Client: The target is a VapC ribonuclease from an unclassified Microbacterium: MILVDSSMWIDYFRAAPSPRRSRMEALIIGGGEVVLTEPVVMELLSGVRGSKELALVESVAERVPVVAIDPSQDFRAAAELARASRSNGHPIRSMVDCLIAAVAIRNGIPLLHDDRDYGYLAEVSPLRFA

The starting nanobody, numbered sequentially, is: QVQLVESGGGLVQAGGSLRLSCAASGIDFDQYSMAWYRQDPGKQRALVARIFQSGDTKYDDSVKGRFTISRDNAKNTVHLQMNSLKPEDTAVYYCNAKSFMTLEEYWGQGTQVTVSS

This is the structural model for those sequences.
Amino acid sequence: MILVDSSMWIDYFRAAPSPRRSRMEALIIGGGEVVLTEPVVMELLSGVRGSKELALVESVAERVPVVAIDPSQDFRAAAELARASRSNGHPIRSMVDCLIAAVAIRNGIPLLHDDRDYGYLAEVSPLRFA
Amino acid sequence: QVQLVESGGGLVQAGGSLRLSCAASGIDFDQYSMAWYRQDPGKQRALVARIFQSGDTKYDDSVKGRFTISRDNAKNTVHLQMNSLKPEDTAVYYCNAKSFMTLEEYWGQGTQVTVSS
């Protein structure tokens, strides 16, 4: 299973053909098991540019498995990740990134991303990348 | 109504060739990755070949060099050219369409391929 962050999904929906888009297509279509989580769905829905893109995101959210947030664990874990990274010299710009990382770590799932901040989170945690 | 209709199956001697065709209707064909799967008795369907919207292809190792997948977007068809057929290629072959944008997925009803010794 691979957790795919919001920016990778957005690039997939909007990009012209490219090697990066072809990798995503192969992963999604070729039987790799991609998953969402609620904070990724929230970011996707909030970022749509119109009714066509909204319908696209809703269709994907309906068909891709969602690994649920655990409210008893994931918010606290996200806060701990943010503090650890700041103490390691790299303040994280988005708490949502910390929350996505917390979900990935708790479930032992590699993250597919295009955001330098996840690299910093991996320096202070068992976060893995696809 | 989405329909995938396979044709071209049948009985052939080992070493022979068949060309499977799948006609798609009710979908925007250019938005779909197309594939052929096979099913052996008592087993799950297994990918044989896939052609992505980009034109890139993927093959199961057992068929590389013998089978060729192609698509004709003007006719909304996908084809599987099956050369150098072996008795172990005997199976029901299914056409598959999966939207790379919405992830909608559709299946044909299958066509039997039988390769005799």
């Amino acid at each position: 299973m691979i957790l795919v962050d919001s920016s990778m999904w957005i690039d997939y929906f909007r990009a012209a053909p490219s090697p990066r888009r072809s990798r995503m297509e192969a992963l999604i279509i070729g039987g790799g098991e991609v998953v969402l989580t609620e904070p990724v769905v929230m970011e996707l829905l909030s970022g749509v540019r119109g009714s066509k893109e909204l319908a696209l995101v809703e269709s994907v959210a309906e068909r891709v498995p969602v690994v649920a947030i655990d409210p008893s664990q994931d918010f606290r874990a996200a806060a701990e990740l943010a503090r650890a990274s700041r103490s390691n010299g790299h303040p994280i710009r988005s708490m949502v990134d910390c929350l996505i990382a917390a979900v990935a770590i708790r479930n032992g799932i590699p993250l597919l991303h295009d955001d330098r901040d996840y690299g910093y989170l991996a320096e202070v945690s068992p976060l893995r990348f696809a | 109504q989405v329909q995938l209709v396979e044709s071209g199956g049948g009985l052939v001697q080992a070493g022979g060739s068949l060309r499977l065709s799948c006609a798609a209707s009710g979908i925007d064909f250019d938005q779909y990755s197309m594939a052929w799967y096979r099913q052996d008795p008592g087993k799950q369907r297994a990918l044989v070949a896939r052609i992505f919207q980009s034109g890139d292809t993927k093959y199961d190792d057992s068929v590389k060099g013998r089978f060729t997948i192609s698509r004709d977007n003007a006719k909304n068809t996908v084809h599987l050219q099956m050369n150098s057929l072996k008795p172990e290629d005997t199976a029901v072959y299914y056409c598959n369409a999966k939207s790379f944008m919405t992830l909608e997925e559709y299946w044909g009803q299958g066509t039997q391929v039988t390769v005799s010794s």

How does it sit?

Consultant: Mostly against the target's helices. Binder Arg50, Phe52, Lys98 and Phe100 surround target Ile29, while the Gln53 backbone hydrogen-bonds to target Glu25. In CDR3, Phe100 and Thr102 make backbone hydrogen bonds to target Tyr12 and Ser59. Met101 rests on target Phe13 and Leu56, Leu103 on Ile28 and Arg63, and Glu104 forms a salt bridge with that arginine. All structures and effects of changes here are computed, not measured.

Client: Does Ser99Tyr in the binder cost us any binding?

Consultant: Yes, binding is predicted to drop. This CDR3 serine only grazes target Ile29, and the mutant has no reliable pose, so the cause is unclear.

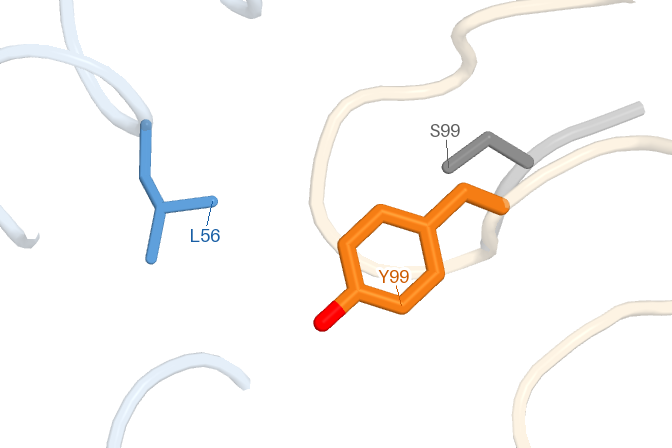
Ser99Tyr near target Leu56, with the old side chain gray, the new one orange and target residues blue. Each close-up shows one of several predicted models, with close polar atoms joined by dashes; the text follows the consensus of the predictions, so the two can differ.

Client: Is Phe52Ile harmful or helpful?

Consultant: Harmful, by prediction, with no dependable placement. The CDR2 ring covers target Glu25, Ala26 and Ile29, which a smaller, branched side chain may struggle to span.

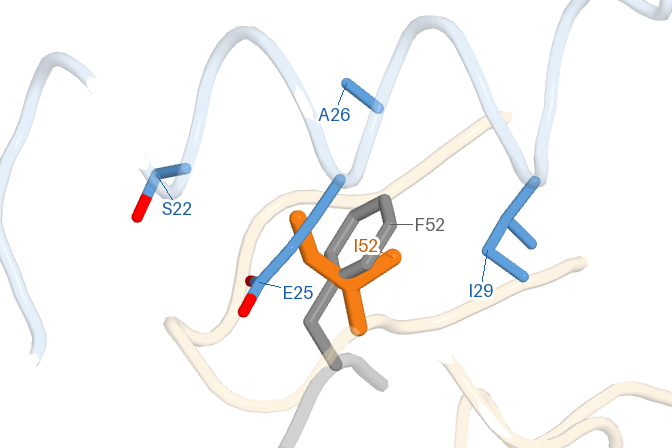
Phe52Ile with target Glu25, Ala26 and Ile29.

Client: Would the nanobody bind better or worse after Phe52Tyr/Thr102Met/Leu103Phe?

Consultant: Worse, we expect. Residues contacting target Ile29, Ser59 and Ile28 all grow. Crowding is plausible, but the pose is uncertain and no single change can be blamed.

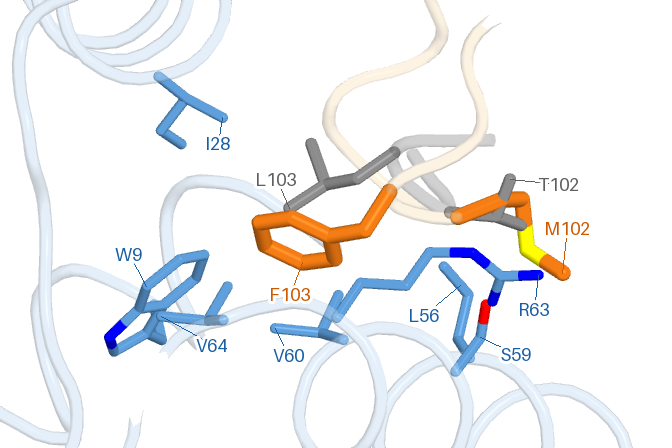
Thr102Met/Leu103Phe laid onto the parent's pose, with target Ile28, Ser59 and Arg63.

Client: Do we lose anything with Arg50Phe?

Consultant: Yes, modelled binding weakens, and no clear pose emerges. The CDR2 arginine lies against target Ile29; perhaps a rigid ring cannot mimic its flexible chain.

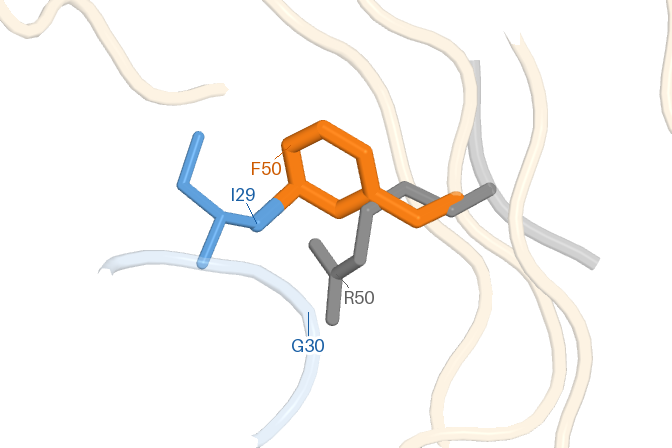
Arg50Phe with target Ile29 and Gly30.

Client: Does Phe52Met/Thr102Glu/Glu104Asn hurt or help?

Consultant: It is predicted to hurt. It removes the ring, puts a charge by target Ser59 and drops the acid paired with target Arg63. Without a trustworthy pose, any could be responsible.

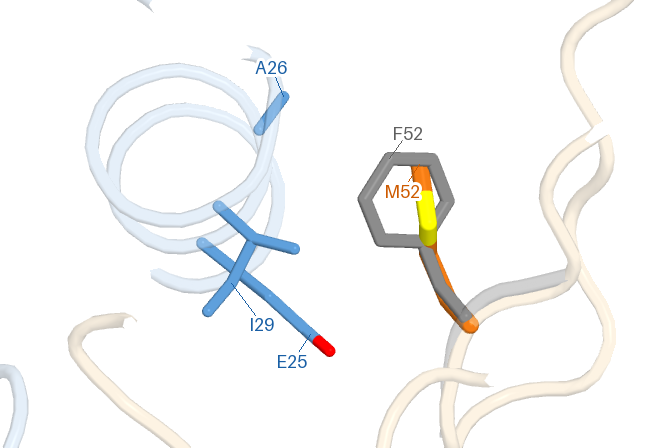
Phe52Met laid onto the parent's pose, with target Glu25, Ala26 and Ile29.

Client: Better or worse after Thr102Phe/Leu103Ile/Glu104Asp?

Consultant: Worse in the prediction, and the placement is doubtful. Added bulk, shifted branching and a shorter acid may together spoil the fit along target Ser59 and Arg63. The starting design remains the parent.

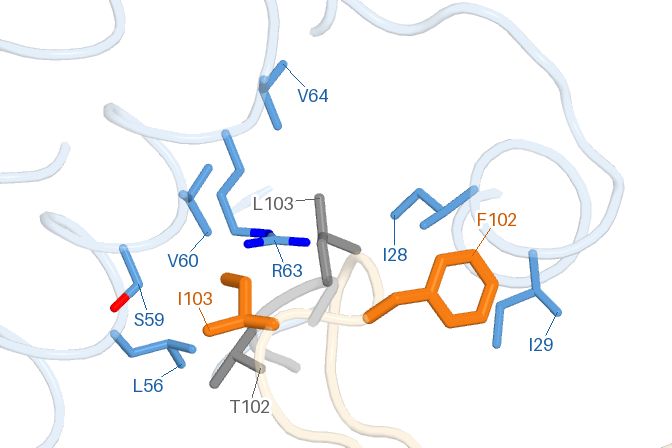
Thr102Phe/Leu103Ile with target Ile28, Ser59 and Arg63.

Client: Does Ser33Ala/Lys58Glu/Thr102Ser cost us binding?

Consultant: No, it gains predicted binding and becomes the parent. Ala33 in CDR1 brushes target Ile29 as serine does, Glu58 in CDR2 packs against target Gly30 where lysine scarcely touches, and Ser102 keeps the backbone bond to target Ser59. This mutant cannot apportion the credit.

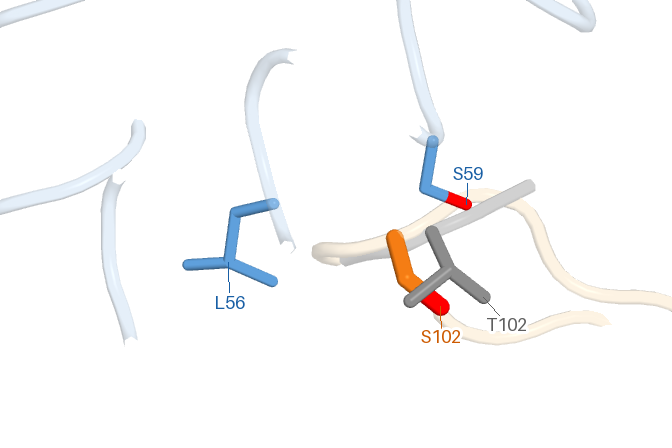
Thr102Ser with target Leu56 and Ser59.

Client: Is Glu58Ser/Ser102Leu/Glu104Thr harmful or helpful?

Consultant: Very harmful, the prediction says, leaving no credible pose. In this parent Glu104 only skims the target, so I suspect bulk beside target Ser59 or lost packing on Gly30.

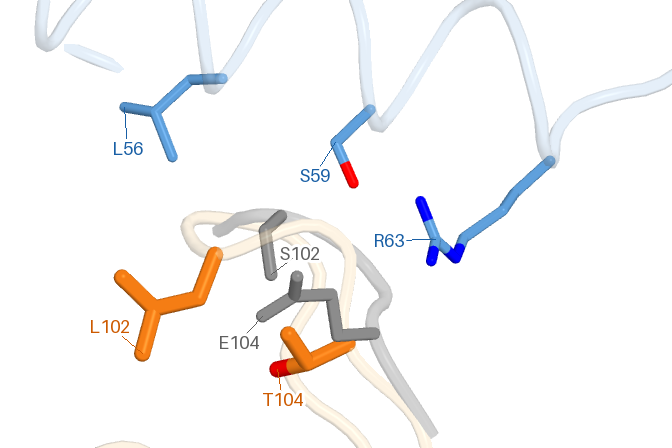
Ser102Leu/Glu104Thr laid onto the parent's pose, with target Leu56, Ser59 and Arg63.

Client: Would it bind better or worse after Gln53Thr?

Consultant: Much better, by prediction, so we carry it forward. In the parent, Gln53 hardly meets target Glu25. Threonine packs against it and hydrogen-bonds through both backbone and side chain, suggesting that a short hydroxyl suits this acid. Binder Phe52 also reaches target Gly30, while Phe100 trades Ile29 for packing on Tyr12 and Arg21.

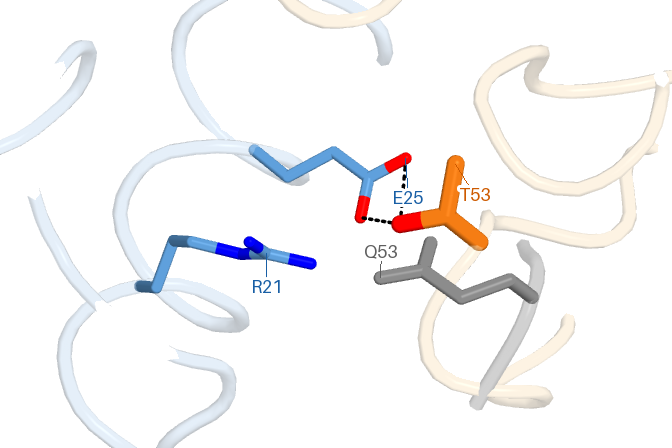
Gln53Thr with target Arg21 and Glu25.

Client: Is there a binding cost to Leu103Glu?

Consultant: Yes, a large predicted one. Leucine touches target Ile28, Val60 and Arg63; glutamate keeps only Arg63. Binder Thr53 gains a hydrogen bond to target Arg21, but the Ser102 backbone bond and Phe52's contact with Gly30 go. Despite the nearby positive charge, this spot seems to need a hydrophobic side chain.

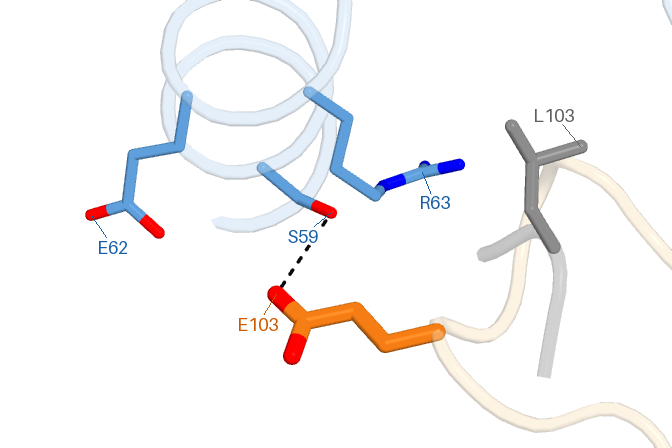
Leu103Glu with target Ser59, Glu62 and Arg63, the parent laid onto the new pose.

Client: Is Ser99His harmful or helpful?

Consultant: Helpful, as modelled, and it joins the parent. Histidine, like serine, only grazes target Ile29, but binder Leu103 now packs there. The effect may be indirect, through loop shape. The contacts don't explain why tyrosine fares differently in the starting design.

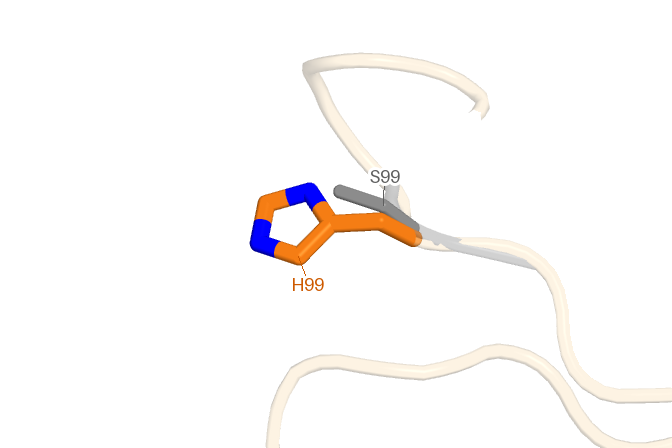
Ser99His, with no target residue close enough to draw.

Client: Better or worse after Phe52Asn?

Consultant: Far worse, we expect. Asparagine holds target Glu25 but gives up Ala26, Ile29 and Gly30, and binder Leu103 leaves Ile29. A new hydrogen bond from binder Asp56 to target Ser22 apparently cannot replace that broad nonpolar cover.

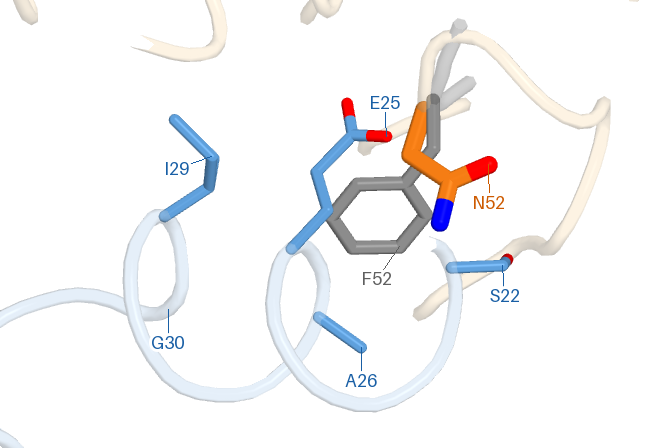
Phe52Asn with target Glu25, Ala26, Ile29 and Gly30.

Client: Does Phe52Lys/Phe100Leu/Leu103Ile cost us anything?

Consultant: Yes, predicted binding falls steeply and the pose becomes unreliable. Both rings flanking target Glu25 disappear, and the side chain on target Ile28 changes shape. Phe52Lys is a suspect, given the other mutants there, but is not isolated.

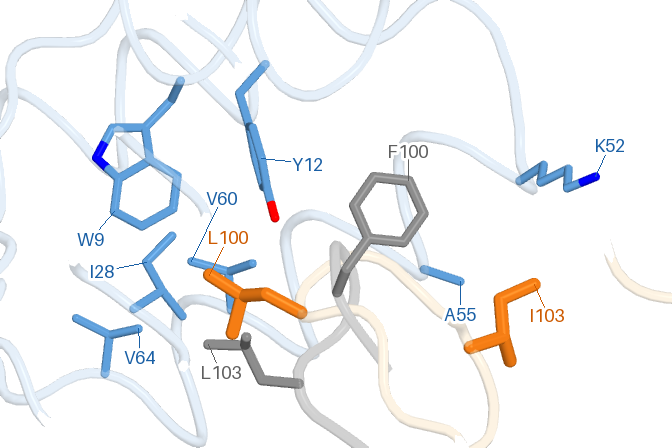
Phe100Leu/Leu103Ile with target Trp9, Tyr12, Ile28 and Val60.

Client: Is Asp30Glu/Gln31Leu/Ser54Glu harmful or helpful?

Consultant: Neither, by prediction, so the parent stays. The two CDR1 positions make no lasting target contact before or after. Glu54 replaces a marginal serine contact with packing on target Pro17 and a salt bridge to Arg21. An exposed charge pair may barely repay the water it displaces.

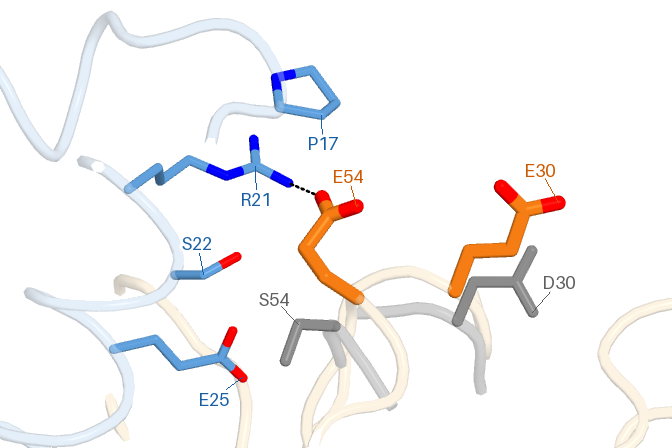
Asp30Glu/Ser54Glu with target Pro17, Arg21 and Glu25.

Client: Would it bind better or worse after Ser102Thr?

Consultant: Much worse, as computed. The backbone bond to target Ser59 survives, though binder Leu103 slips off Ile29. The extra methyl may nudge the loop. This lone reversal suggests that serine contributes to the gain from Ser33Ala/Lys58Glu/Thr102Ser.

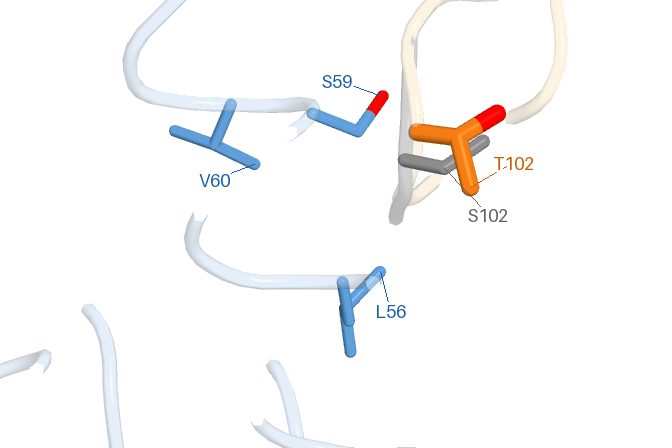
Ser102Thr with target Leu56, Ser59 and Val60.

Client: Do we lose binding with His99Asn/Phe100Val/Met101Leu?

Consultant: No, predicted binding holds, and the parent stays. Asn99 still skims target Ile29. Val100 keeps the backbone bond to Tyr12 and contact with Glu25, exchanging packing on Tyr12 and Arg21 for Ile29. Leu101 adds target Tyr12 to Phe13 and Leu56, so the two may compensate for each other. Binder Leu103 leaves Ile29 here too, so that loss alone need not be costly.

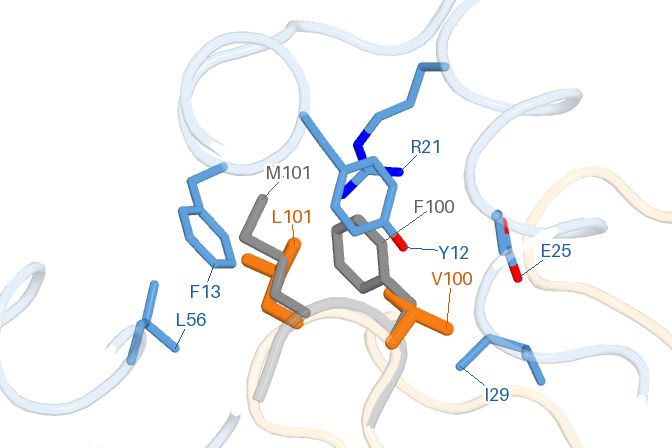
Phe100Val/Met101Leu with target Tyr12, Phe13, Glu25, Ile29 and Leu56.

Client: Is Phe52Asp harmful or helpful?

Consultant: Very harmful, in the prediction, despite a new hydrogen bond from binder Ser54 to target Ser22. Aspartate abandons target Ala26, Ile29 and Gly30 and puts negative charge beside Glu25. Since neutral asparagine also fares badly, lost packing probably matters even without repulsion.

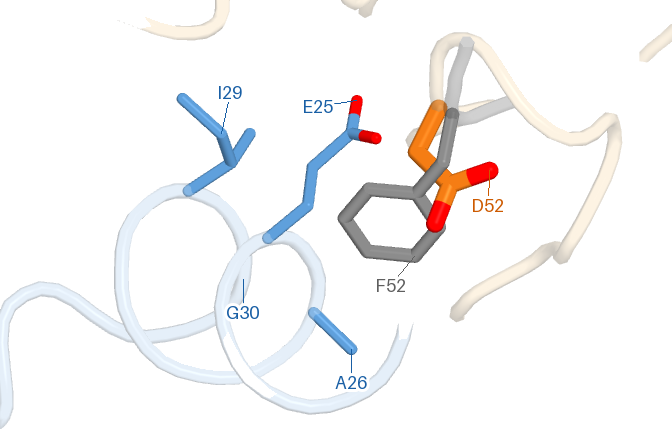
Phe52Asp with target Glu25, Ala26, Ile29 and Gly30.

Client: Which design comes out best?

Consultant: The one carrying Ser33Ala/Gln53Thr/Lys58Glu/Ser99His/Thr102Ser, with a confidently modelled interface and far better predicted binding than the start: QVQLVESGGGLVQAGGSLRLSCAASGIDFDQYAMAWYRQDPGKQRALVARIFTSGDTEYDDSVKGRFTISRDNAKNTVHLQMNSLKPEDTAVYYCNAKHFMSLEEYWGQGTQVTVSS

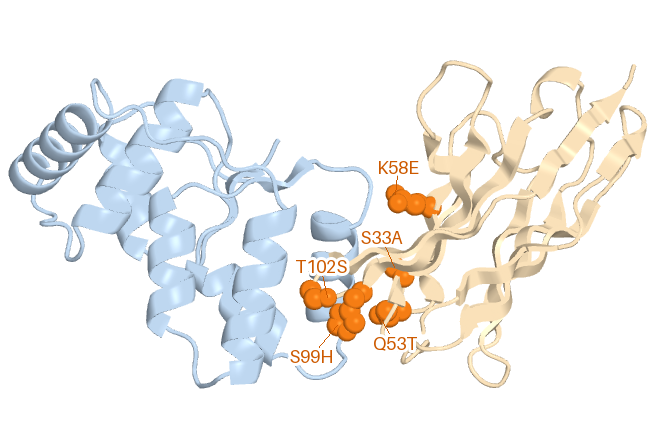
The final complex, target pale blue and binder pale orange, with side chains that differ from the start as orange spheres.

Client: What does this target want from a binder?

Consultant: The predictions favor nonpolar cover around target Ile29, supplied by binder Phe52 and Leu103 with Ala33 and the long chains of Arg50 and Lys98. They favor threonine at binder position 53 to hydrogen-bond with target Glu25, a small serine at 102 with its backbone bonded to target Ser59, and histidine at 99, probably for indirect reasons. Binder positions 100 and 101 appear more forgiving, taking either hydrophobic pair against target Tyr12, Phe13 and Leu56.

They argue against replacing Phe52, especially with small polar residues, and against an acid at 103, extra bulk at 102, phenylalanine at 50 or tyrosine at 99. An added salt bridge at the rim brings no evident predicted gain.